User: The target is a cupin domain-containing protein from the Terrabacteria group, possibly a single domain of it: MFPVGNPNVAYEKYFTGRTFLAPLTSGQSMGVANVTFIDGAHTFWHIHHGTCQILVAESGSGYVQIWGQEPVELIPGVVFTVPEGVKHWHGAAPGKMMQHLSIMQSNSEVSTEWLEPVDAKFFESLRK

The starting binder is a nanobody: EVQLVESGGGLVQAGGSLRLSCVASGIISSDSLMAWYRQPPGNERDWVATIIDSITRYADSVKGRFTVSRDNAKNTLYLQMNSLEPEDTATYYCWDEDRFIWGQGTLVTVSS

Co-folded model of the target and the binder:
């Protein structure tokens, strides 16, 4: 069980709903953090430059979606790789919580380009 | 290309103050998320404070005593620590969340 960490202040501006972030590594070339999404919380659409993002689903139920593709369900044990430079979003399913590890490169070439929110009607349609 | 270097640590008596600095060697915009963490001897790193743009947040244990700020012209992040307690003894690290880059740390020792 990984720690929940602290309120994810950086992403108050770029997330819908409440999330928590726990950095798990403290150096080296790879960054690993645990991210906890509460009650349907999810990211805006975004792009990671200079790194892919590996999502390792730990608990709960959520989604990751590459722009132009169908959402992929994130349930415990699912590992999904978002390729570098690819527009995507991820988070908890409506009414659910979700936790995943986020694994990305740790270096000065990495940046995140934040885009629009996920359409609320579309997101709600993912409710099972 | 971006390196973070903390400074300003040292030995201080309880009730005292210190100001820590974190100088970035590369370009860091005001929109970059910067944070202070601390690692007490023999423990894990604990979150202290975060700043993005003008938004700041603090751990409950330091709220009202510590202030995080940024001087964009100098590429420098600051942590003003007031009313220091022995429990504040730790190595303090600055962190760039977007790049997942840590500084090397600066030791703060608060004696009773």
């Amino acid at each position: 069980m990984f720690p929940v960490g602290n309120p994810n202040v950086a992403y108050e501006k770029y997330f819908t709903g409440r999330t928590f972030l726990a950095p798990l590594t403290s150096g080296q070339s790879m960054g690993v953090a645990n991210v906890t999404f509460i009650d349907g919380a999810h990211t805006f659409w975004h792009i990671h430059h200079g790194t892919c993002q590996i999502l390792v689903a730990e608990s709960g139920s959520g989604y990751v979606q590459i722009w132009g593709q169908e959402p992929v369900e994130l349930i415990p044990g699912v590992v999904f790789t978002v390729p570098e430079g690819v527009k995507h979003w991820h988070g908890a399913a409506p009414g659910k919580m979700m936790q995943h590890l986020s694994i990305m490169q740790s270096n000065s070439e990495v940046s995140t380009e934040w885009l629009e929110p996920v359409d609320a009607k579309f997101f709600e349609s993912l409710r099972k | 290309e971006v390196q973070l270097v903390e400074s300003g640590g040292g030995l201080v008596q309880a009730g005292g103050s210190l100001r820590l600095s974190c100088v970035a060697s590369g370009i860091i915009s005001s929109d970059s998320l910067m944070a202070w963490y601390r690692q007490p001897p023999g423990n894990e790193r604990d979150w202290v404070a975060t700043i993005i743009d003008s938004i700041t947040r603090y751990a409950d244990s330091v709220k009202g005593r510590f202030t995080v700020s940024r001087d964009n012209a100098k590429n420098t992040l600051y942590l003003q620590m007031n009313s220091l307690e022995p429990e504040d003894t730790a190595t303090y690290y600055c962190w760039d969340e977007d790049r997942f880059i840590w500084g090397q740390g600066t030791l703060v020792t608060v004696s009773s």

Where do they meet?

Expert: The target presents a partly helical stretch from N6 to Y14, strand residues including L21, P23 and G31 to A33, and loops around T25 and S106 to V110. The nanobody meets these with its CDR loops and some framework residues. Numbering runs sequentially along each chain, not by an antibody scheme. All structures and binding effects here are computed, not measured in a laboratory.

User: The first round changes the binder's CDR3, where D98 only grazes the target's V110. Does D98→N leave predicted binding unchanged?

Expert: No, it falls sharply, and the model finds no reliable placement for the binder. So faint a contact does not explain this. The aspartate may help shape the loop.

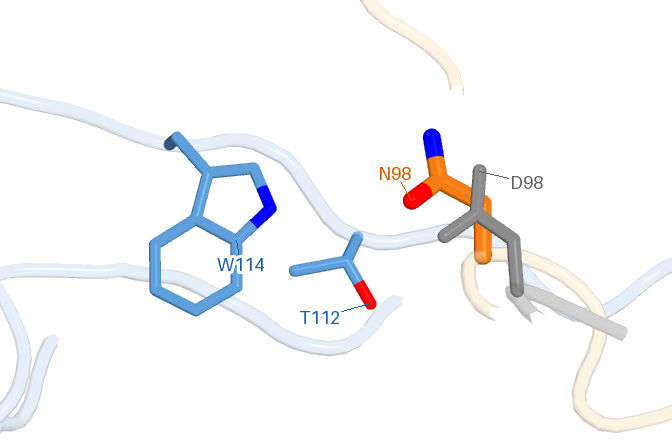
D98→N near the target's T112 and W114, with the old side chain in gray, the new one in orange and target residues in blue. Dashes in these pictures mark polar contacts in a single prediction; the description keeps to bonds found in a majority of the models.

User: F100 in CDR3 rests against the target's P23, T25, G31, V32 and S106, and its backbone hydrogen-bonds to S106. Could F100→Y cost the binder some of its grip?

Expert: Yes, the predicted grip loosens. Tyrosine keeps G31 and S106, reaches A33 and M104, and hydrogen-bonds to the target's S102, but leaves P23, T25 and V32. The binder's D31 gains a salt bridge to K13, while its W95 loses L21. Accommodating the hydroxyl seems to unsettle the ring's fit.

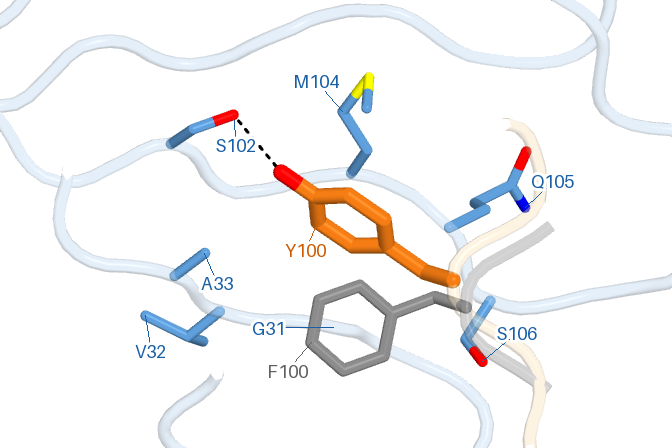
F100→Y among the target's G31, V32, A33, S102, M104 and S106.

User: D31 in CDR1 skims the target's K13, W95 in CDR3 covers its L21 and P23, and D98 grazes its V110. If I introduce D31→R, W95→Q and D98→S, does predicted binding go down?

Expert: Yes, steeply, with no dependable bound structure. Arginine could repel K13, and glutamine gives up a broad nonpolar ring, but the round cannot separate these substitutions.

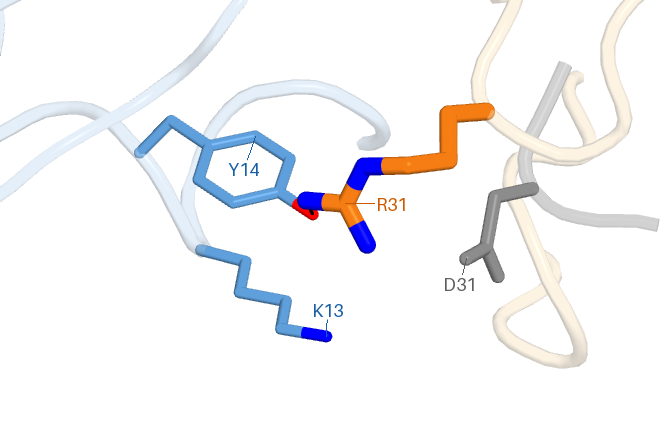
D31→R beside the target's K13 and Y14.

User: E97 in CDR3 lies against the target's L21. Does E97→G leave modelled binding unchanged?

Expert: No, it drops a long way, and the binder's position becomes uncertain. Glycine has no side chain to offer L21 and probably makes the loop floppier.

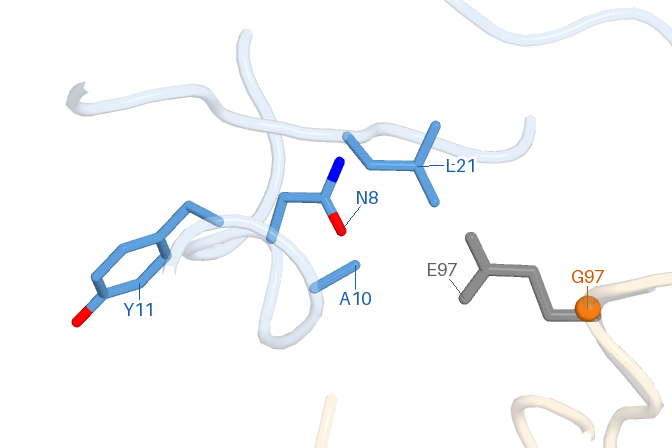
E97→G with the target's N8, A10, Y11 and L21.

User: Could F100→K, replacing the ring that sits among the target's P23, T25, G31, V32 and S106, weaken the grip?

Expert: Yes, the predicted loss is large, and no trustworthy complex emerges. A flexible, charged side chain is probably a poor match for this largely nonpolar patch.

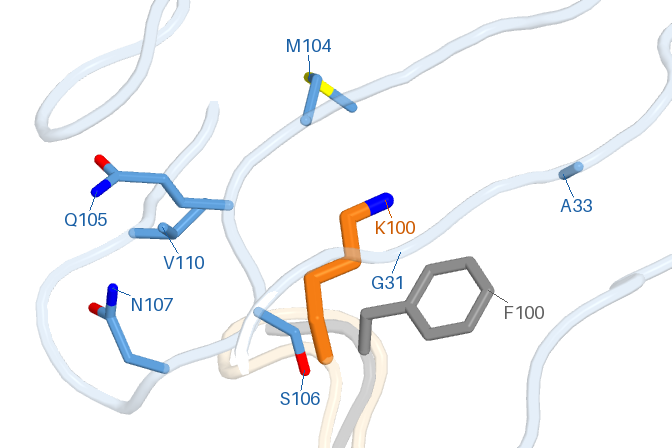
F100→K overlaid on the earlier design's pose, near the target's G31, A33, M104 and S106.

User: R99 in CDR3 pairs backbone to backbone with the target's N107, leans on S108 and hydrogen-bonds to its backbone. If I introduce R99→T, does binding go down?

Expert: Yes, it is predicted to drop heavily, with no clear binding arrangement. Short, branched threonine may be unable to lie along that target loop as arginine does.

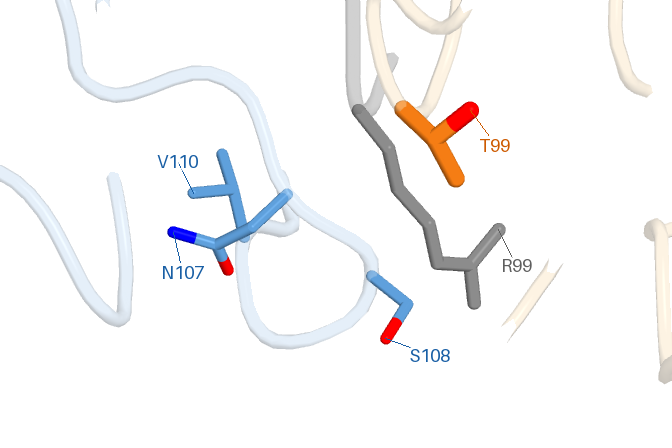
R99→T beside the target's N107, S108 and V110.

User: Back at D98, with its faint touch on the target's V110, does D98→W leave binding unchanged?

Expert: No, predicted binding falls far, and the model cannot settle on a pose. Both a close mimic and a bulky ring fare badly, hinting at a role for aspartate that its target contacts do not reveal.

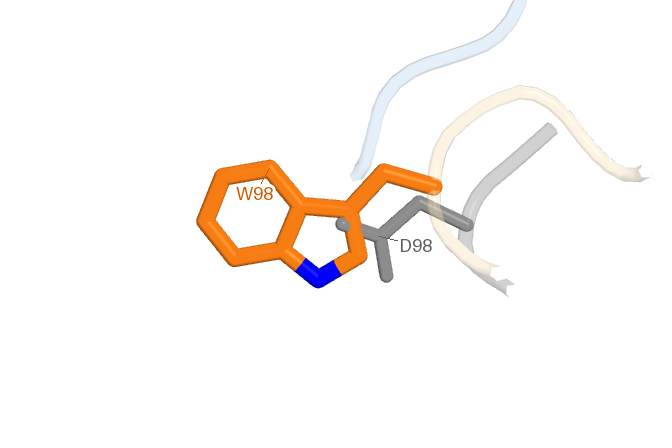
D98→W overlaid on the earlier design's pose, with no target residue close enough to be drawn.

User: S30 in CDR1 has no stable target contact, R99 holds the target's N107 and S108, and F100 occupies the patch around its G31. Could S30→A, R99→K and F100→D cost some grip?

Expert: Yes, a great deal in the prediction, which gives no reliable complex. A charge replacing the F100 ring is a plausible cause, though it is not isolated here.

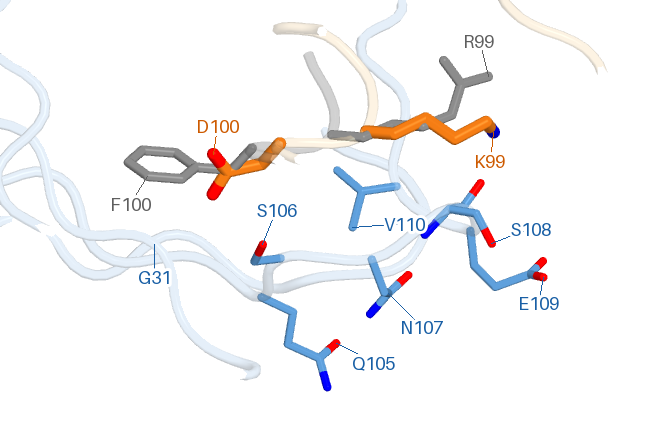
F100→D and R99→K overlaid on the earlier design's pose, near the target's G31 and Q105 to V110.

User: L33 in CDR1 touches the target's A10. If I introduce L33→I, does binding go down?

Expert: No, predicted binding goes up, and this becomes the working design. Isoleucine still touches A10, and the binder's I52 now meets the target's Y14. Branching closer to the backbone may seat this face better against the helical stretch.

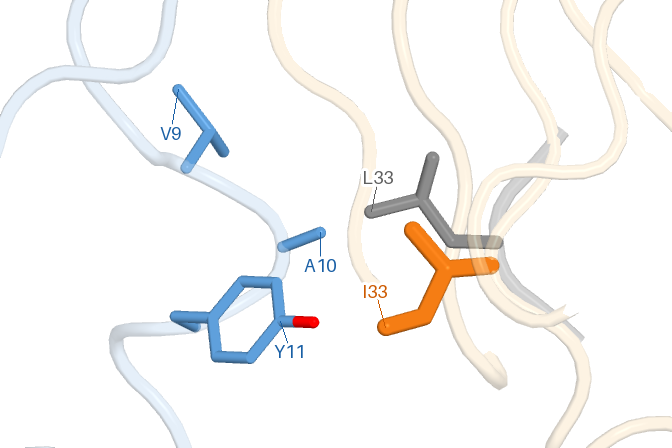
L33→I next to the target's V9, A10 and Y11.

User: E97 contacts the target's L21, R99 now runs along its S106 to S108, and F100 fills the patch around its G31. Do E97→W, R99→G and F100→N together leave binding unchanged?

Expert: No, computed binding is far weaker, and the placement is unreliable. Added bulk, a looser backbone and a lost ring could each contribute.

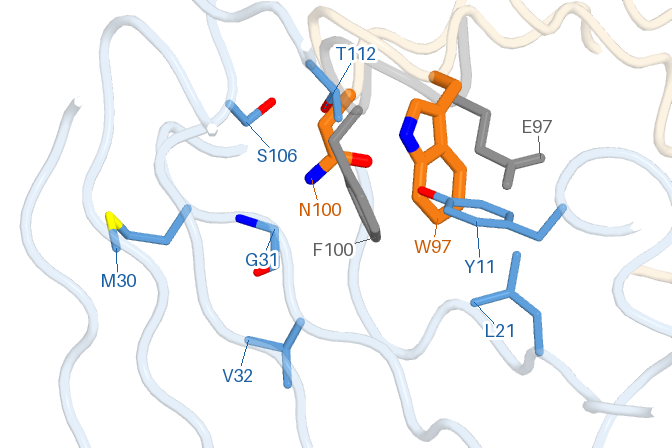
F100→N and E97→W overlaid on the earlier design's pose, near the target's Y11, L21, G31, V32 and S106.

User: Could E97→D, shortening the side chain that rests on the target's L21, loosen the grip?

Expert: Yes, the predicted grip loosens greatly, leaving no convincing pose. The charge is the same, so reach probably matters: aspartate offers less surface to L21 and holds its charge nearer the backbone.

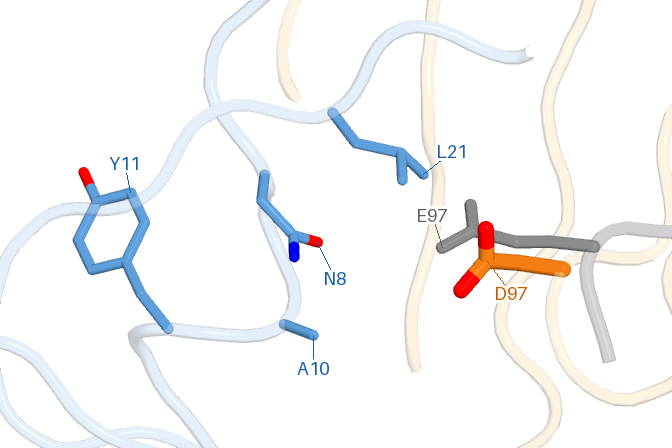
E97→D with the target's N8, A10, Y11 and L21.

User: And if I introduce E97→Q at that same L21 contact, does binding go down?

Expert: No, it is predicted to rise, and Q97 joins I33 in the working design. Glutamine keeps L21 and adds a hydrogen bond to the target's N8. It likely benefits from having glutamate's length with a neutral amide that can both donate and accept hydrogen bonds.

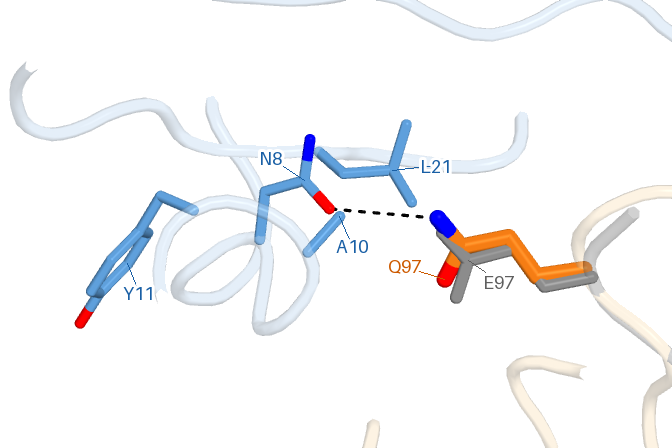
E97→Q with the target's N8, A10, Y11 and L21.

User: R99 hydrogen-bonds with the target's S106, N107 and S108, and lies against the latter two. Does R99→H leave binding unchanged?

Expert: No, predicted binding goes down. Histidine keeps the backbone pairing with N107 and still touches N107 and S108, but the bonds to S106 and S108 vanish, as does the binder's F100 backbone bond to S106. The shorter, stiffer side chain may shift how the two loops align.

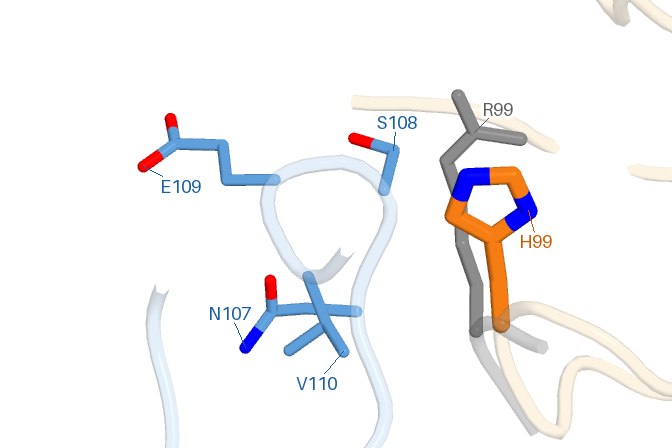
R99→H beside the target's N107 to V110.

User: Could R99→K alone, against that same S106 to S108 stretch of the target, cost some grip?

Expert: No, the predicted grip stays about as before, and the working design keeps arginine. Lysine retains the N107 backbone pairing and S108 contact, and hydrogen-bonds to the backbone of V110 in place of the S106 and S108 bonds. A long, flexible, positive side chain seems to be what suits this loop.

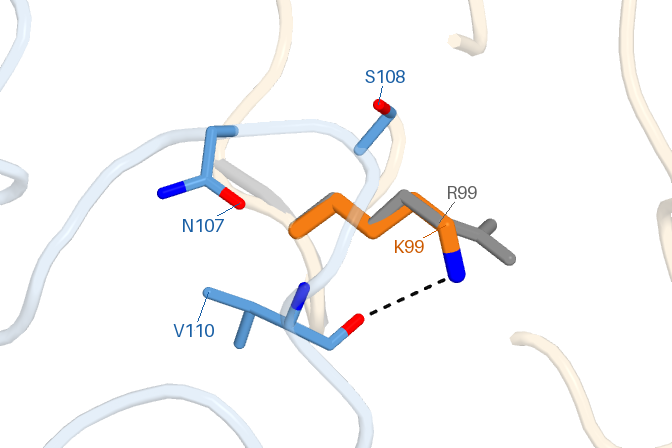
R99→K beside the target's N107, S108 and V110.

User: I52 in CDR2 touches the target's K13 and Y14, while S29 in CDR1 and T56 in CDR2 make no lasting target contact. If I introduce S29→I, I52→V and T56→I, does binding go down?

Expert: No, modelled binding goes up, and all three enter the working design. V52 meets the target's V9 instead, while I29 and I56 still have no steady partner. The binder's I27 gains contact with S108, and its R99 lets go of N107. The binder may settle slightly differently, but no single substitution can take the credit.

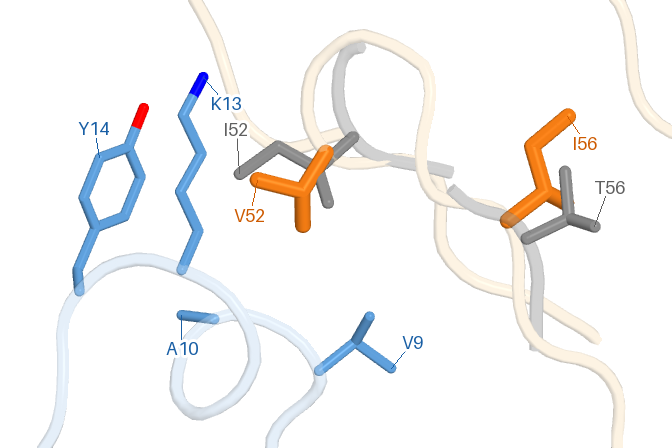
I52→V and T56→I with the target's V9, A10, K13 and Y14.

User: T50 in CDR2 touches the target's V9, W95 covers its L21 and P23, and F100 now reaches its A33 too. Do T50→Q, W95→F and F100→T leave binding unchanged?

Expert: No, it is predicted to fall sharply. Q50 hydrogen-bonds to N8 and the V9 backbone, but F95 loses L21, and T100 rests only on G31 while hydrogen-bonding to S106. The new polar bonds apparently cannot repay the lost nonpolar contact, though each substitution's share is unknown.

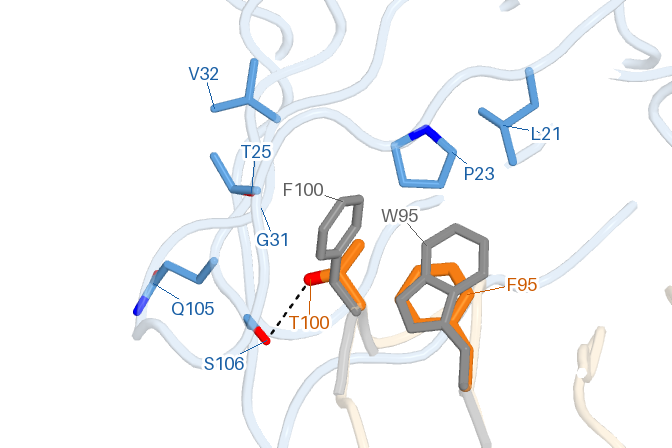
F100→T and W95→F near the target's L21, P23, T25, G31, V32 and S106.

User: Could T50→I alone, at the contact with the target's V9, cost some grip?

Expert: Yes, the predicted grip is much weaker. Isoleucine touches both V9 and A10, and the binder's D98 and R99 gain hydrogen bonds to Y11 and N107. However, its V52 loses V9, its I27 loses S108, and its Y37 loses a hydrogen bond to N6. The larger side chain may push the binder out of its seat.

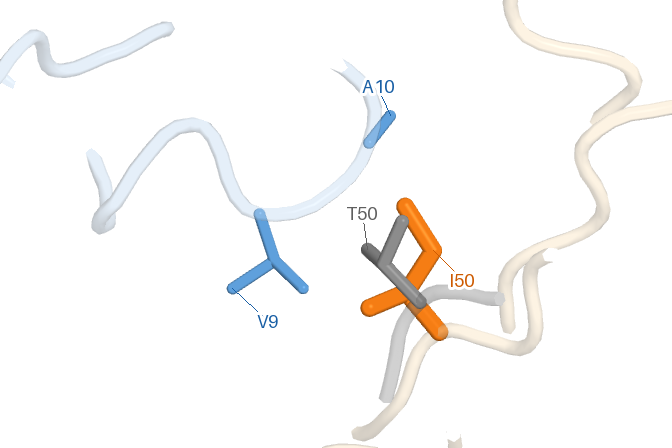
T50→I against the target's V9 and A10.

User: I29 and S32 in CDR1 have no regular target contact, and F100 spans the target's P23, T25, G31 to A33 and S106. If I introduce I29→F, S32→N and F100→Y, does binding go down?

Expert: Yes, it drops in the prediction. F29 and N32 find no steady partner, and Y100 keeps G31 to A33 and S106 but leaves P23 and T25. The binder's R99 also loses its hydrogen bond to S108. This echoes the earlier tyrosine result, although the CDR1 substitutions may contribute.

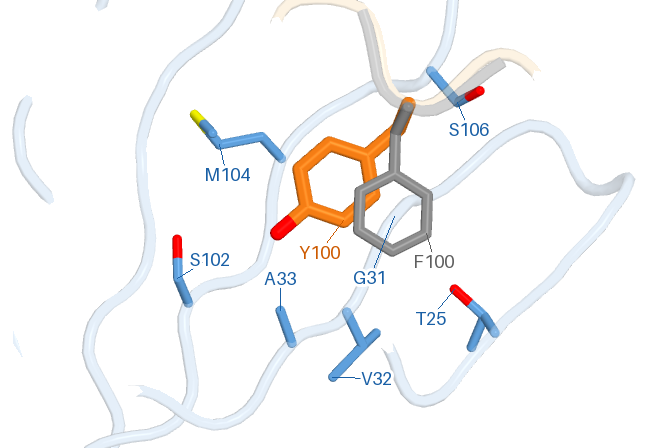
F100→Y among the target's T25, G31, V32, A33, M104 and S106.

User: Which design comes out best overall?

Expert: The working design carrying S29→I, L33→I, I52→V, T56→I and E97→Q. It is predicted to bind far better than the start, with a confidently modelled interface: EVQLVESGGGLVQAGGSLRLSCVASGIIISDSIMAWYRQPPGNERDWVATIVDSIIRYADSVKGRFTVSRDNAKNTLYLQMNSLEPEDTATYYCWDQDRFIWGQGTLVTVSS

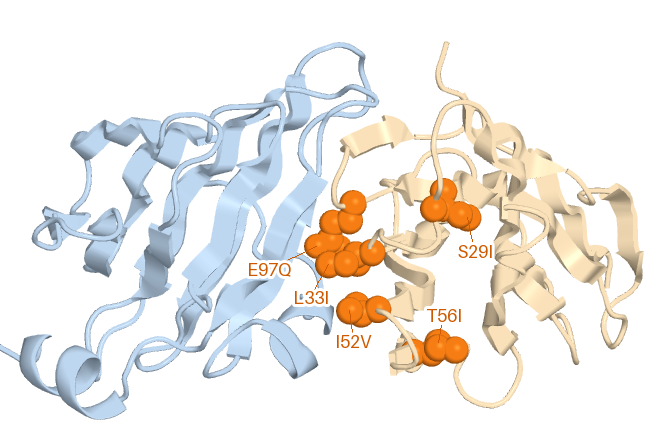
The whole final complex, with the target pale blue, the binder pale orange and side chains that differ from the start as orange spheres.

User: So what does this target want from a binder?

Expert: The predictions favor a CDR3 with phenylalanine at 100 on the target's patch of P23, T25 and G31 to A33. Position 97 prefers glutamine, long enough to reach L21 and able to bond with N8. Position 99 wants arginine or lysine along the target's loop around S108, and 98 is best left as aspartate. The binder's W95, Y37 and W102 surround P23, though none is tested alone.

Against the target's V9 and A10, the predictions favor compact side chains: isoleucine at 33, threonine at 50 and, as part of a combined change, valine at 52. The binder's D53 and R57 form salt bridges with the target's K13 and E12.

They disfavor a hydroxyl or charge at 100, short side chains at 97 and 99, replacing D98, and extra bulk at 50. A new hydrogen bond appears to help when the existing nonpolar fit survives.